Designing a minibinder against ribonuclease H

The target is ribonuclease H from Actinomycetota.

Target sequence: MPDIGPAPLVVYTDGACQGNPGPGGWAWAIAPEGSVHGSGGEARTTNQRMEVQAVLEALRAHRHHPVGSITVVSDSTYVVNCFRDRWWVRWQQNGWKNSKKEPVANTDLWKPLIELVQQLQPGFRWVKGHSGDRMNDLVDRLAVEAAKGPFGPGPSTSSTSSTSGDPDQASLF

Starting minibinder sequence: RYPDEDFDEDFYRRRRRFRENRNEAFEGYQDAFRFPEGASEAARRRAFSERYPEYDEYEREFEEELQ

Predicted structure:
Amino acid sequence: MPDIGPAPLVVYTDGACQGNPGPGGWAWAIAPEGSVHGSGGEARTTNQRMEVQAVLEALRAHRHHPVGSITVVSDSTYVVNCFRDRWWVRWQQNGWKNSKKEPVANTDLWKPLIELVQQLQPGFRWVKGHSGDRMNDLVDRLAVEAAKGPFGPGPSTSSTSSTSGDPDQASLF
Amino acid sequence: RYPDEDFDEDFYRRRRRFRENRNEAFEGYQDAFRFPEGASEAARRRAFSERYPEYDEYEREFEEELQ
Repeated sequence: MPDIGPAPLVVYTDGACQGNPGPGGWAWAIAPEGSVHGSGGEARTTNQRMEVQAVLEALRAHRHHPVGSITVVSDSTYVVNCFRDRWWVRWQQNGWKNSKKEPVANTDLWKPLIELVQQLQPGFRWVKGHSGDRMNDLVDRLAVEAAKGPFGPGPSTSSTSSTSGDPDQASLF
Repeated sequence: RYPDEDFDEDFYRRRRRFRENRNEAFEGYQDAFRFPEGASEAARRRAFSERYPEYDEYEREFEEELQ
């Protein structure tokens, strides 16, 4: 396979939280091998937040990939529907207030994520959680493990893209 | 080693997670869409289900797994 052309990148994401709120973790992994992955934990968070953060961190790690070359796979209908049904467009139009004039939840995570989604134009695919999908099982385990701590100031990744030889990591953009 | 008990617990844990994820999506939907003043939760959930009818299909997939 040529290493210099754009190749589809399929990234699985998941969040986990022990209690709601409580200790949580997020993870992402590159399909089909899963050898390139990232994870991180937060001592007090929610499941919604960890699901959104998993996607945010996945796109941050691959922000130089070609437009339209990334597919995010998630079992979070909260995340997937936001992008497939463009909830974020309505939030921007409504000043980030819901119909009760209260702030939309989790805007501190949504806003940076939406900026990356506009830049990268990823696809979103839903997967039924724990349905025997090896990659979904992997990110679930990574997120659950990250939720146990320790909790540092930044994400913990097992890879930098430069050392794996994956063809999807070469980008000057 | 008791696979039937492990399968049943794992299955119900997965279905519970799906249903929790659906409820979280309903919360996000309510943040994005407008409803008539005084609309009941039942009316809002019906609107959600009408807009995202695939959740009934996903629930059915869990029921098929029980078969």

All structures and outcomes described here are computed predictions rather than measurements.

1. The first mutant changes binder asparagine 21 to aspartate and phenylalanine 62 to methionine. In the modelled complex, it binds more favorably than the starting design. Asn21 hydrogen-bonds to the backbone of target Asp75, whereas Asp21 engages target Ser76, Thr77 and the backbone of Tyr78. A target helix begins here, and its exposed amide groups probably suit a carboxylate. However, Met62 gives up packing against target Lys128 and the binder shifts, so neither replacement earns sole credit. This mutant becomes the working design.

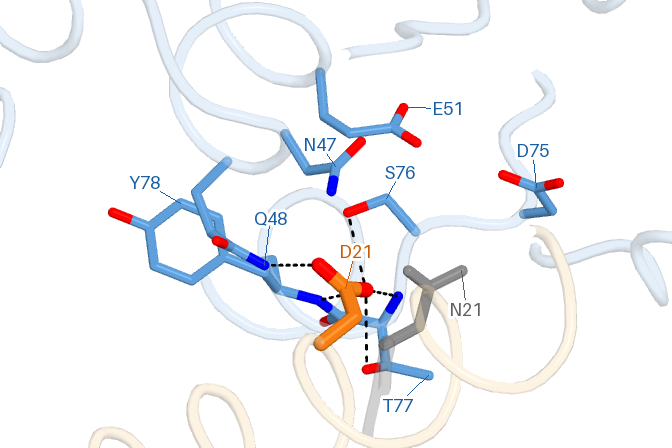
Binder asparagine 21 (gray) to aspartate (orange), with target residues including Asp75, Ser76, Thr77 and Tyr78 in blue. Here and below, any dashes link polar atoms that lie close in one sampled model; the discussion ignores those that don't recur across predictions.

2. The next replacements are glutamate 27 to alanine, tyrosine 55 to phenylalanine, tyrosine 58 to glutamate and methionine 62 to phenylalanine. Predicted affinity trails far behind that of the working design. Binder Tyr55 loses the hydroxyl that bonds to target Asn81 and Arg84, and Tyr58 loses the ring resting on target Trp126. Either loss could matter, but the mutant cannot be placed reliably on the target.

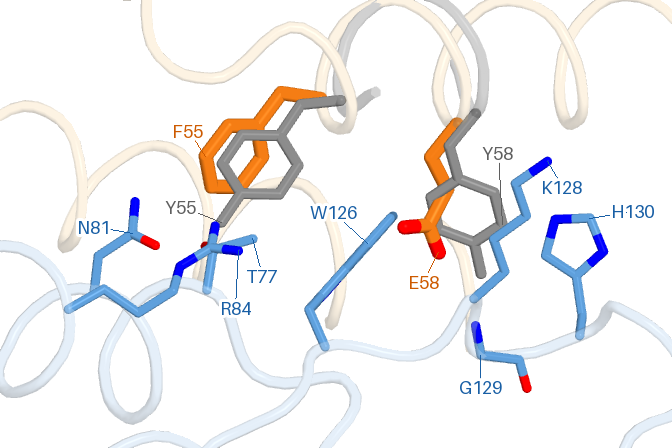
Tyrosine 55 to phenylalanine and tyrosine 58 to glutamate, overlaid on the earlier pose near target Asn81, Arg84 and Trp126.

3. With alanine 25 to valine and phenylalanine 33 to tyrosine, the mutant greatly underperforms the working design in predicted binding. No dependable binding geometry emerges. Binder Phe33 has no lasting target contact, while Ala25 sits against target Thr77 and Trp87, so crowding by the branched valine is the likelier cause.

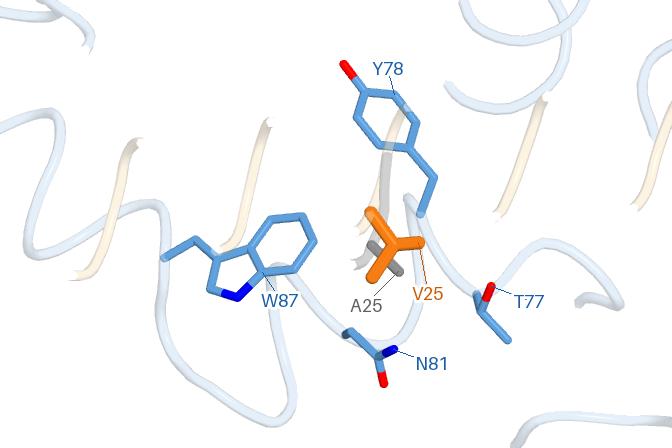
Alanine 25 to valine, with target Thr77, Tyr78, Asn81 and Trp87.

4. Changing glutamates 27 and 54 to glutamine seems to diminish predicted affinity sharply. Binder Glu27 only grazes target Lys100, but Glu54 forms a salt bridge with target Arg84. Removing the charge behind that bridge may be costly, although the mutant's placement is too uncertain to confirm this.

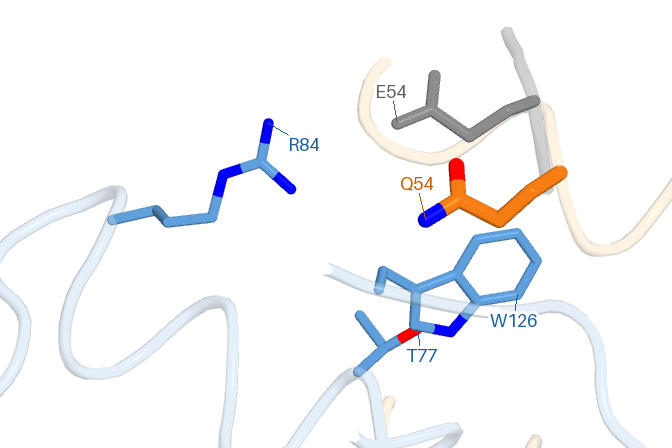
Glutamate 54 to glutamine, with target Thr77, Arg84 and Trp126.

5. Consider aspartate 21 to asparagine, alanine 25 to serine, tyrosine 55 to phenylalanine and methionine 62 to phenylalanine. The prediction reads as a large loss in affinity against the working design. Binder Asn21 returns to the backbone of target Asp75, abandoning the aspartate's network. Binder Phe55 keeps only its packing against target Thr77, and a new hydrogen bond from Ser25 to target Asn81 apparently fails to compensate.

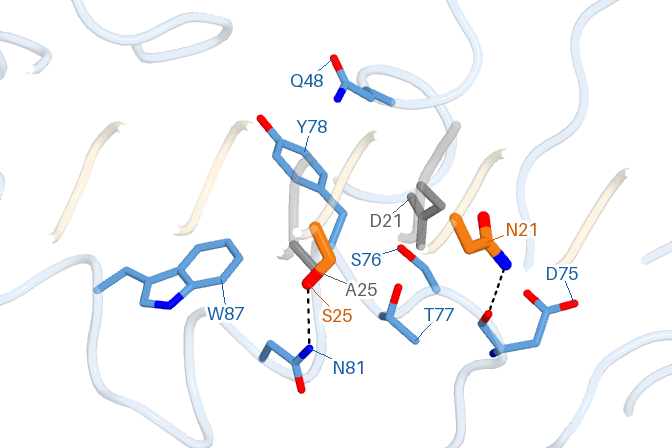
Aspartate 21 to asparagine and alanine 25 to serine, with target Asp75, Ser76, Thr77 and Asn81.

6. The mutant assessed here carries arginine 22 to glutamine and arginine 51 to valine, and its computed binding is much weaker than the working design's. Binder residue 22 keeps its backbone hydrogen bond to target Thr77, but Val51 cannot maintain the salt bridge to target Asp85. That loss probably contributes, though binder Arg13 also parts from target Asp140.

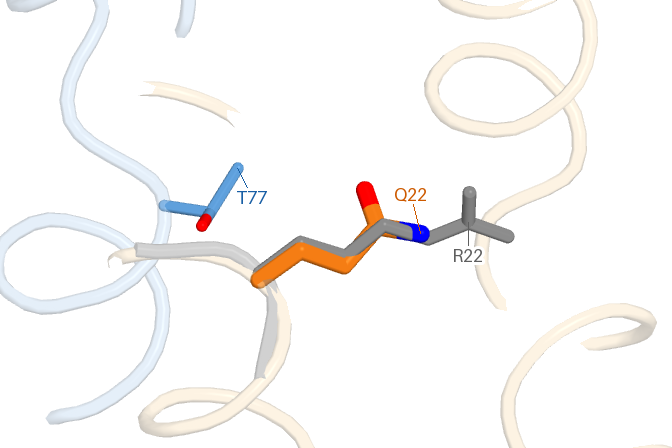
Arginine 22 to glutamine, beside target Thr77.

7. This mutant combines arginine 14 to proline, glutamate 20 to serine, glutamate 54 to arginine and tyrosine 55 to threonine. In the model, it binds far less favorably than the working design, with no trustworthy arrangement. The replacements remove side chains that pair with target Asp137, Asp140 and Arg84, along with a ring lying against target Trp126. Proline may also distort the binder's first helix.

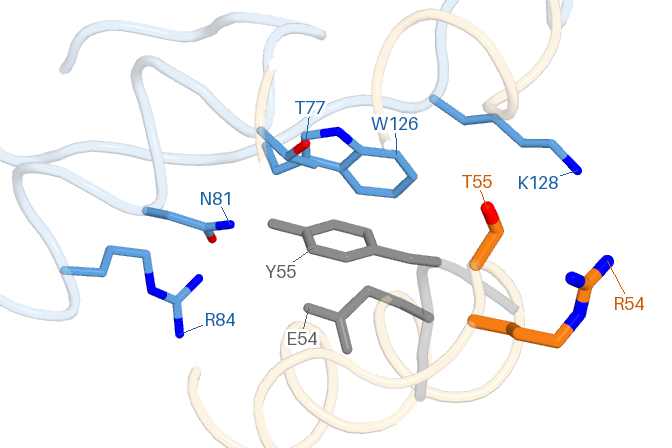
Tyrosine 55 to threonine and glutamate 54 to arginine, with target Asn81, Arg84 and Trp126.

8. The predicted affinity conferred by arginine 17 to leucine, glycine 28 to alanine, phenylalanine 33 to tyrosine and leucine 66 to alanine exceeds that of the working design. Binder Leu17 still touches target Asn47 but surrenders salt bridges to target Asp14, Asp75 and Asp140. Binder Ala28 now nestles among target Tyr78, Trp87 and Trp91, plausibly filling space while steadying its own helix. Binder Tyr33 makes scant contact and Ala66 none that persists. All four replacements are carried forward.

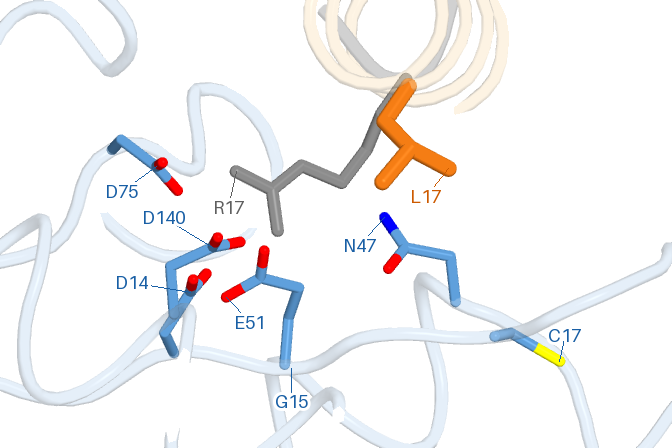
Arginine 17 to leucine, with target Asp14, Asn47, Asp75 and Asp140.

9. With aspartate 21 to asparagine, tyrosine 33 to arginine, tyrosine 52 to lysine and tyrosine 55 to isoleucine, modelled binding falls far short of the working design's. The new contacts are unresolved. In the working design, binder Tyr52 hydrogen-bonds to target Asp85 and Trp87, and Tyr55 to target Asn81. Losing both rings together with Asp21 probably strips away several anchors at once.

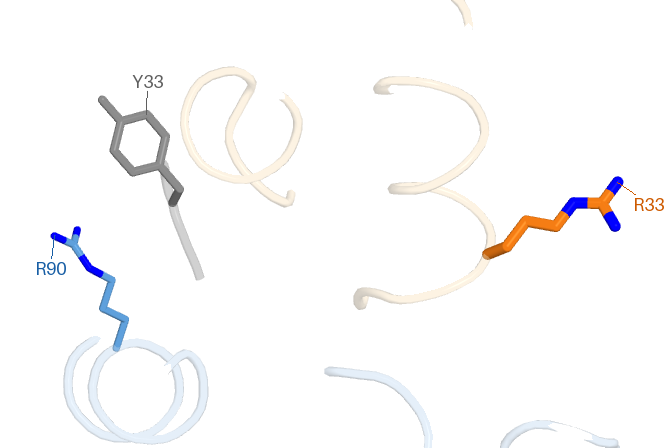
Tyrosine 33 to arginine, overlaid on the earlier pose beside target Arg90.

10. Changing arginines 13 and 16 to leucine appears to cut predicted affinity severely, leaving the binder's position in doubt. Binder Arg16 merely brushes target Cys17, whereas Arg13 pairs with target Asp140. Leucine cannot supply that salt bridge, which may explain the result.

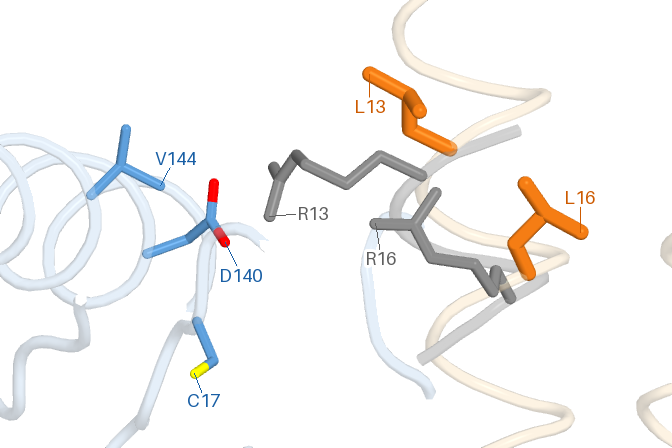
Arginines 13 and 16 to leucine, with target Cys17, Asp140 and Val144.

11. Take arginine 22 to leucine, glutamate 24 to alanine, tyrosine 29 to phenylalanine and glycine 38 to serine. The calculation points to a gain in affinity over the working design. Binder Leu22 rests against target Thr77, which the arginine hardly reaches, and binder Phe18 joins it. Ala24 preserves the binder's packing with target Gln48 and Tyr78, as Phe29 does with target Trp87, while Ser38 makes no lasting contact. Better nonpolar coverage of target Thr77 is a plausible explanation. All four replacements enter the working design.

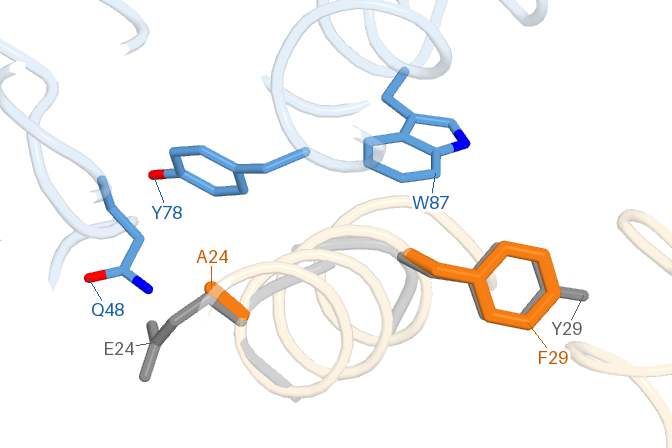
Glutamate 24 to alanine and tyrosine 29 to phenylalanine, with target Gln48, Tyr78 and Trp87.

12. Under assessment next are arginine 13 to lysine, leucine 17 to threonine, tyrosine 52 to lysine and tyrosine 55 to threonine. Expected binding is much weaker than the working design's, and no convincing complex results. Binder Lys13 retains a positive charge, so suspicion falls more on the lost tyrosines, which cover target Asn81, Trp87 and Trp126.

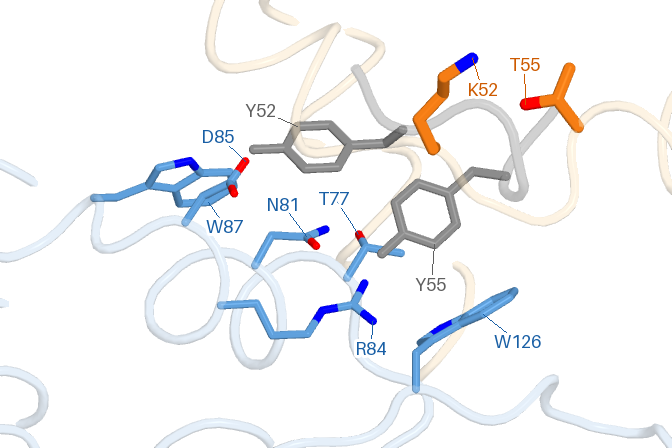
Tyrosine 52 to lysine and tyrosine 55 to threonine, overlaid on the earlier pose near target Asn81, Asp85 and Trp87.

13. This mutant brings together alanine 25 to serine, arginine 34 to glycine, tyrosine 55 to phenylalanine and tyrosine 58 to glutamate. In the computed complex, it binds less favorably than the working design. Binder Phe55 packs as the tyrosine does but loses the hydrogen bonds to target Asn81 and Arg84. Binder Ser25 trades packing against target Tyr78 and Trp87 for hydrogen bonds. Binder Glu58 gains a salt bridge to target Lys128 while releasing target Gly129. The new polar contacts apparently do not repay the losses.

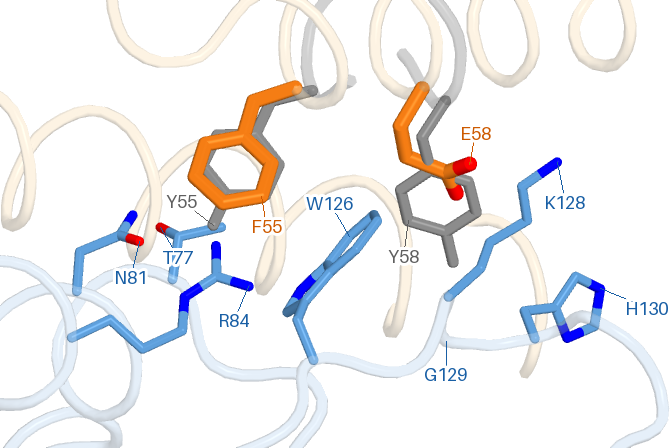
Tyrosine 55 to phenylalanine and tyrosine 58 to glutamate, with target Asn81, Arg84, Trp126 and Lys128.

14. The modelled affinity conferred by arginine 14 to histidine, alanine 32 to glutamine, arginine 34 to glutamate and tyrosine 55 to leucine trails that of the working design. Binder His14 hydrogen-bonds to target Asp140 but lacks the arginine's salt bridges, and Leu55 no longer engages target Asn81 or Arg84. Binder Gln32 keeps the alanine's partners and residue 34 is peripheral, making positions 14 and 55 the likelier causes.

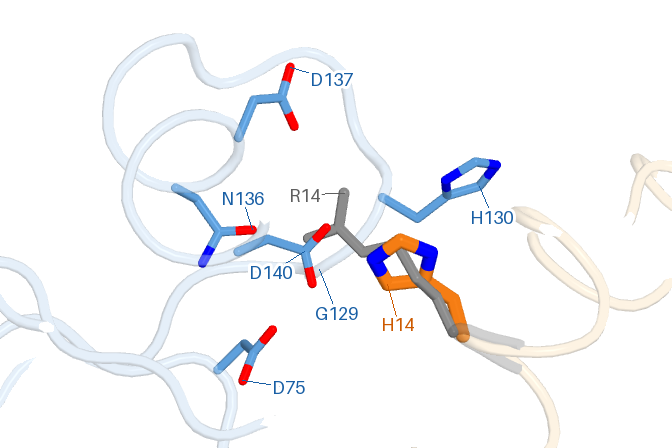
Arginine 14 to histidine, with target His130, Asp137 and Asp140.

15. With arginine 14 to tryptophan, alanine 25 to leucine, phenylalanine 29 to tryptophan and tyrosine 58 to threonine, the mutant heavily underperforms the working design in predicted binding. Its orientation is uncertain. Larger side chains at binder positions 25 and 29 may crowd target Trp87, and Trp14 offers no charge to target Asp137 and Asp140.

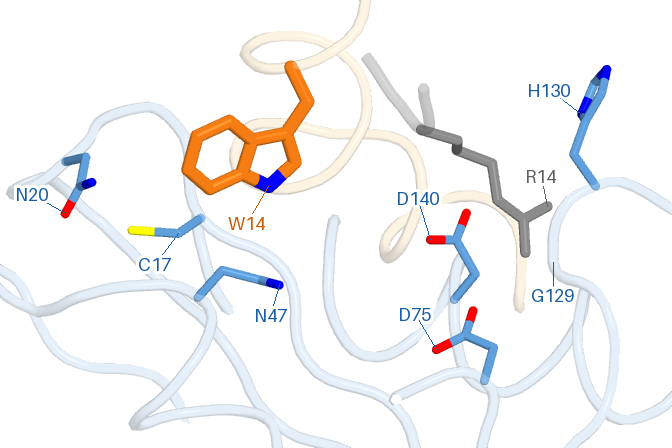
Arginine 14 to tryptophan, overlaid on the earlier pose near target Gly129, His130 and Asp140.

16. Changing phenylalanine 7 to leucine, aspartate 10 to glutamate, leucine 17 to arginine and tyrosine 58 to glutamine seems to diminish predicted affinity. Binder Arg17 forms salt bridges with target Asp14, Glu51, Asp75 and Asp140. Yet binder Gln58 loses its hold on target Gly129, and binder Phe18 and Leu22 leave target Thr77. The cost of stripping water from the charged groups may offset the bridges, though no mutant isolates position 17.

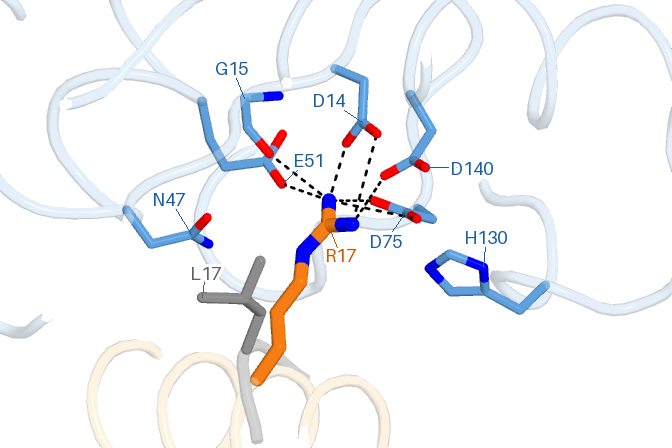
Leucine 17 to arginine, with target Asp14, Glu51, Asp75 and Asp140.

The best design overall is mutant 11, which also inherits the replacements of mutants 1 and 8. It is predicted to bind far better than the starting design, and its interface is modelled with confidence.

Final sequence: RYPDEDFDEDFYRRRRLFREDLNAAFEAFQDAYRFPESASEAARRRAFSERYPEYDEYEREMEEEAQ

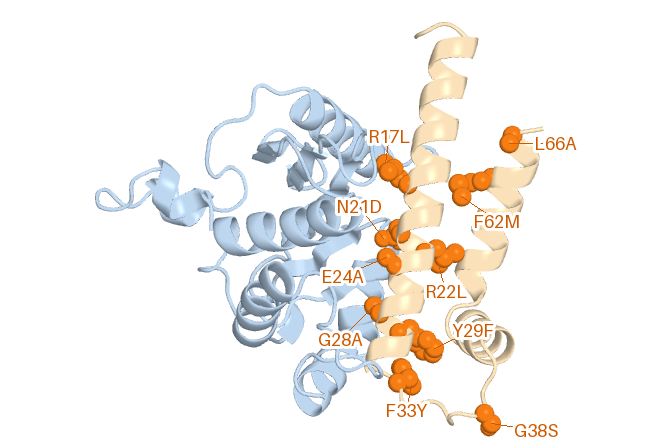
The final complex, with the target pale blue, the binder pale orange and side chains that differ from the start as orange spheres.

Because every mutant combines replacements, the preferences of single positions remain inferences. Along the binder's first helix, the predictions favor aspartate at 21, facing target Ser76 through Tyr78, and nonpolar side chains at 18 and 22 over target Thr77. They favor alanines at 24, 25 and 28 and phenylalanine at 29, fitted against the target's aromatic patch of Tyr78, Trp87 and Trp91. Arginines at 13 and 14 complement the target's acidic surface around Asp140, while leucine suffices at 17.

Farther along the binder, the predictions favor tyrosines at 52, 55 and 58, which supply both packing and hydrogen bonds, with Arg51 opposite target Asp85 and Glu54 opposite target Arg84. They argue against enlarging Ala25 or making it polar, replacing those tyrosines, and removing the charges at binder positions 13, 14, 21, 51 and 54.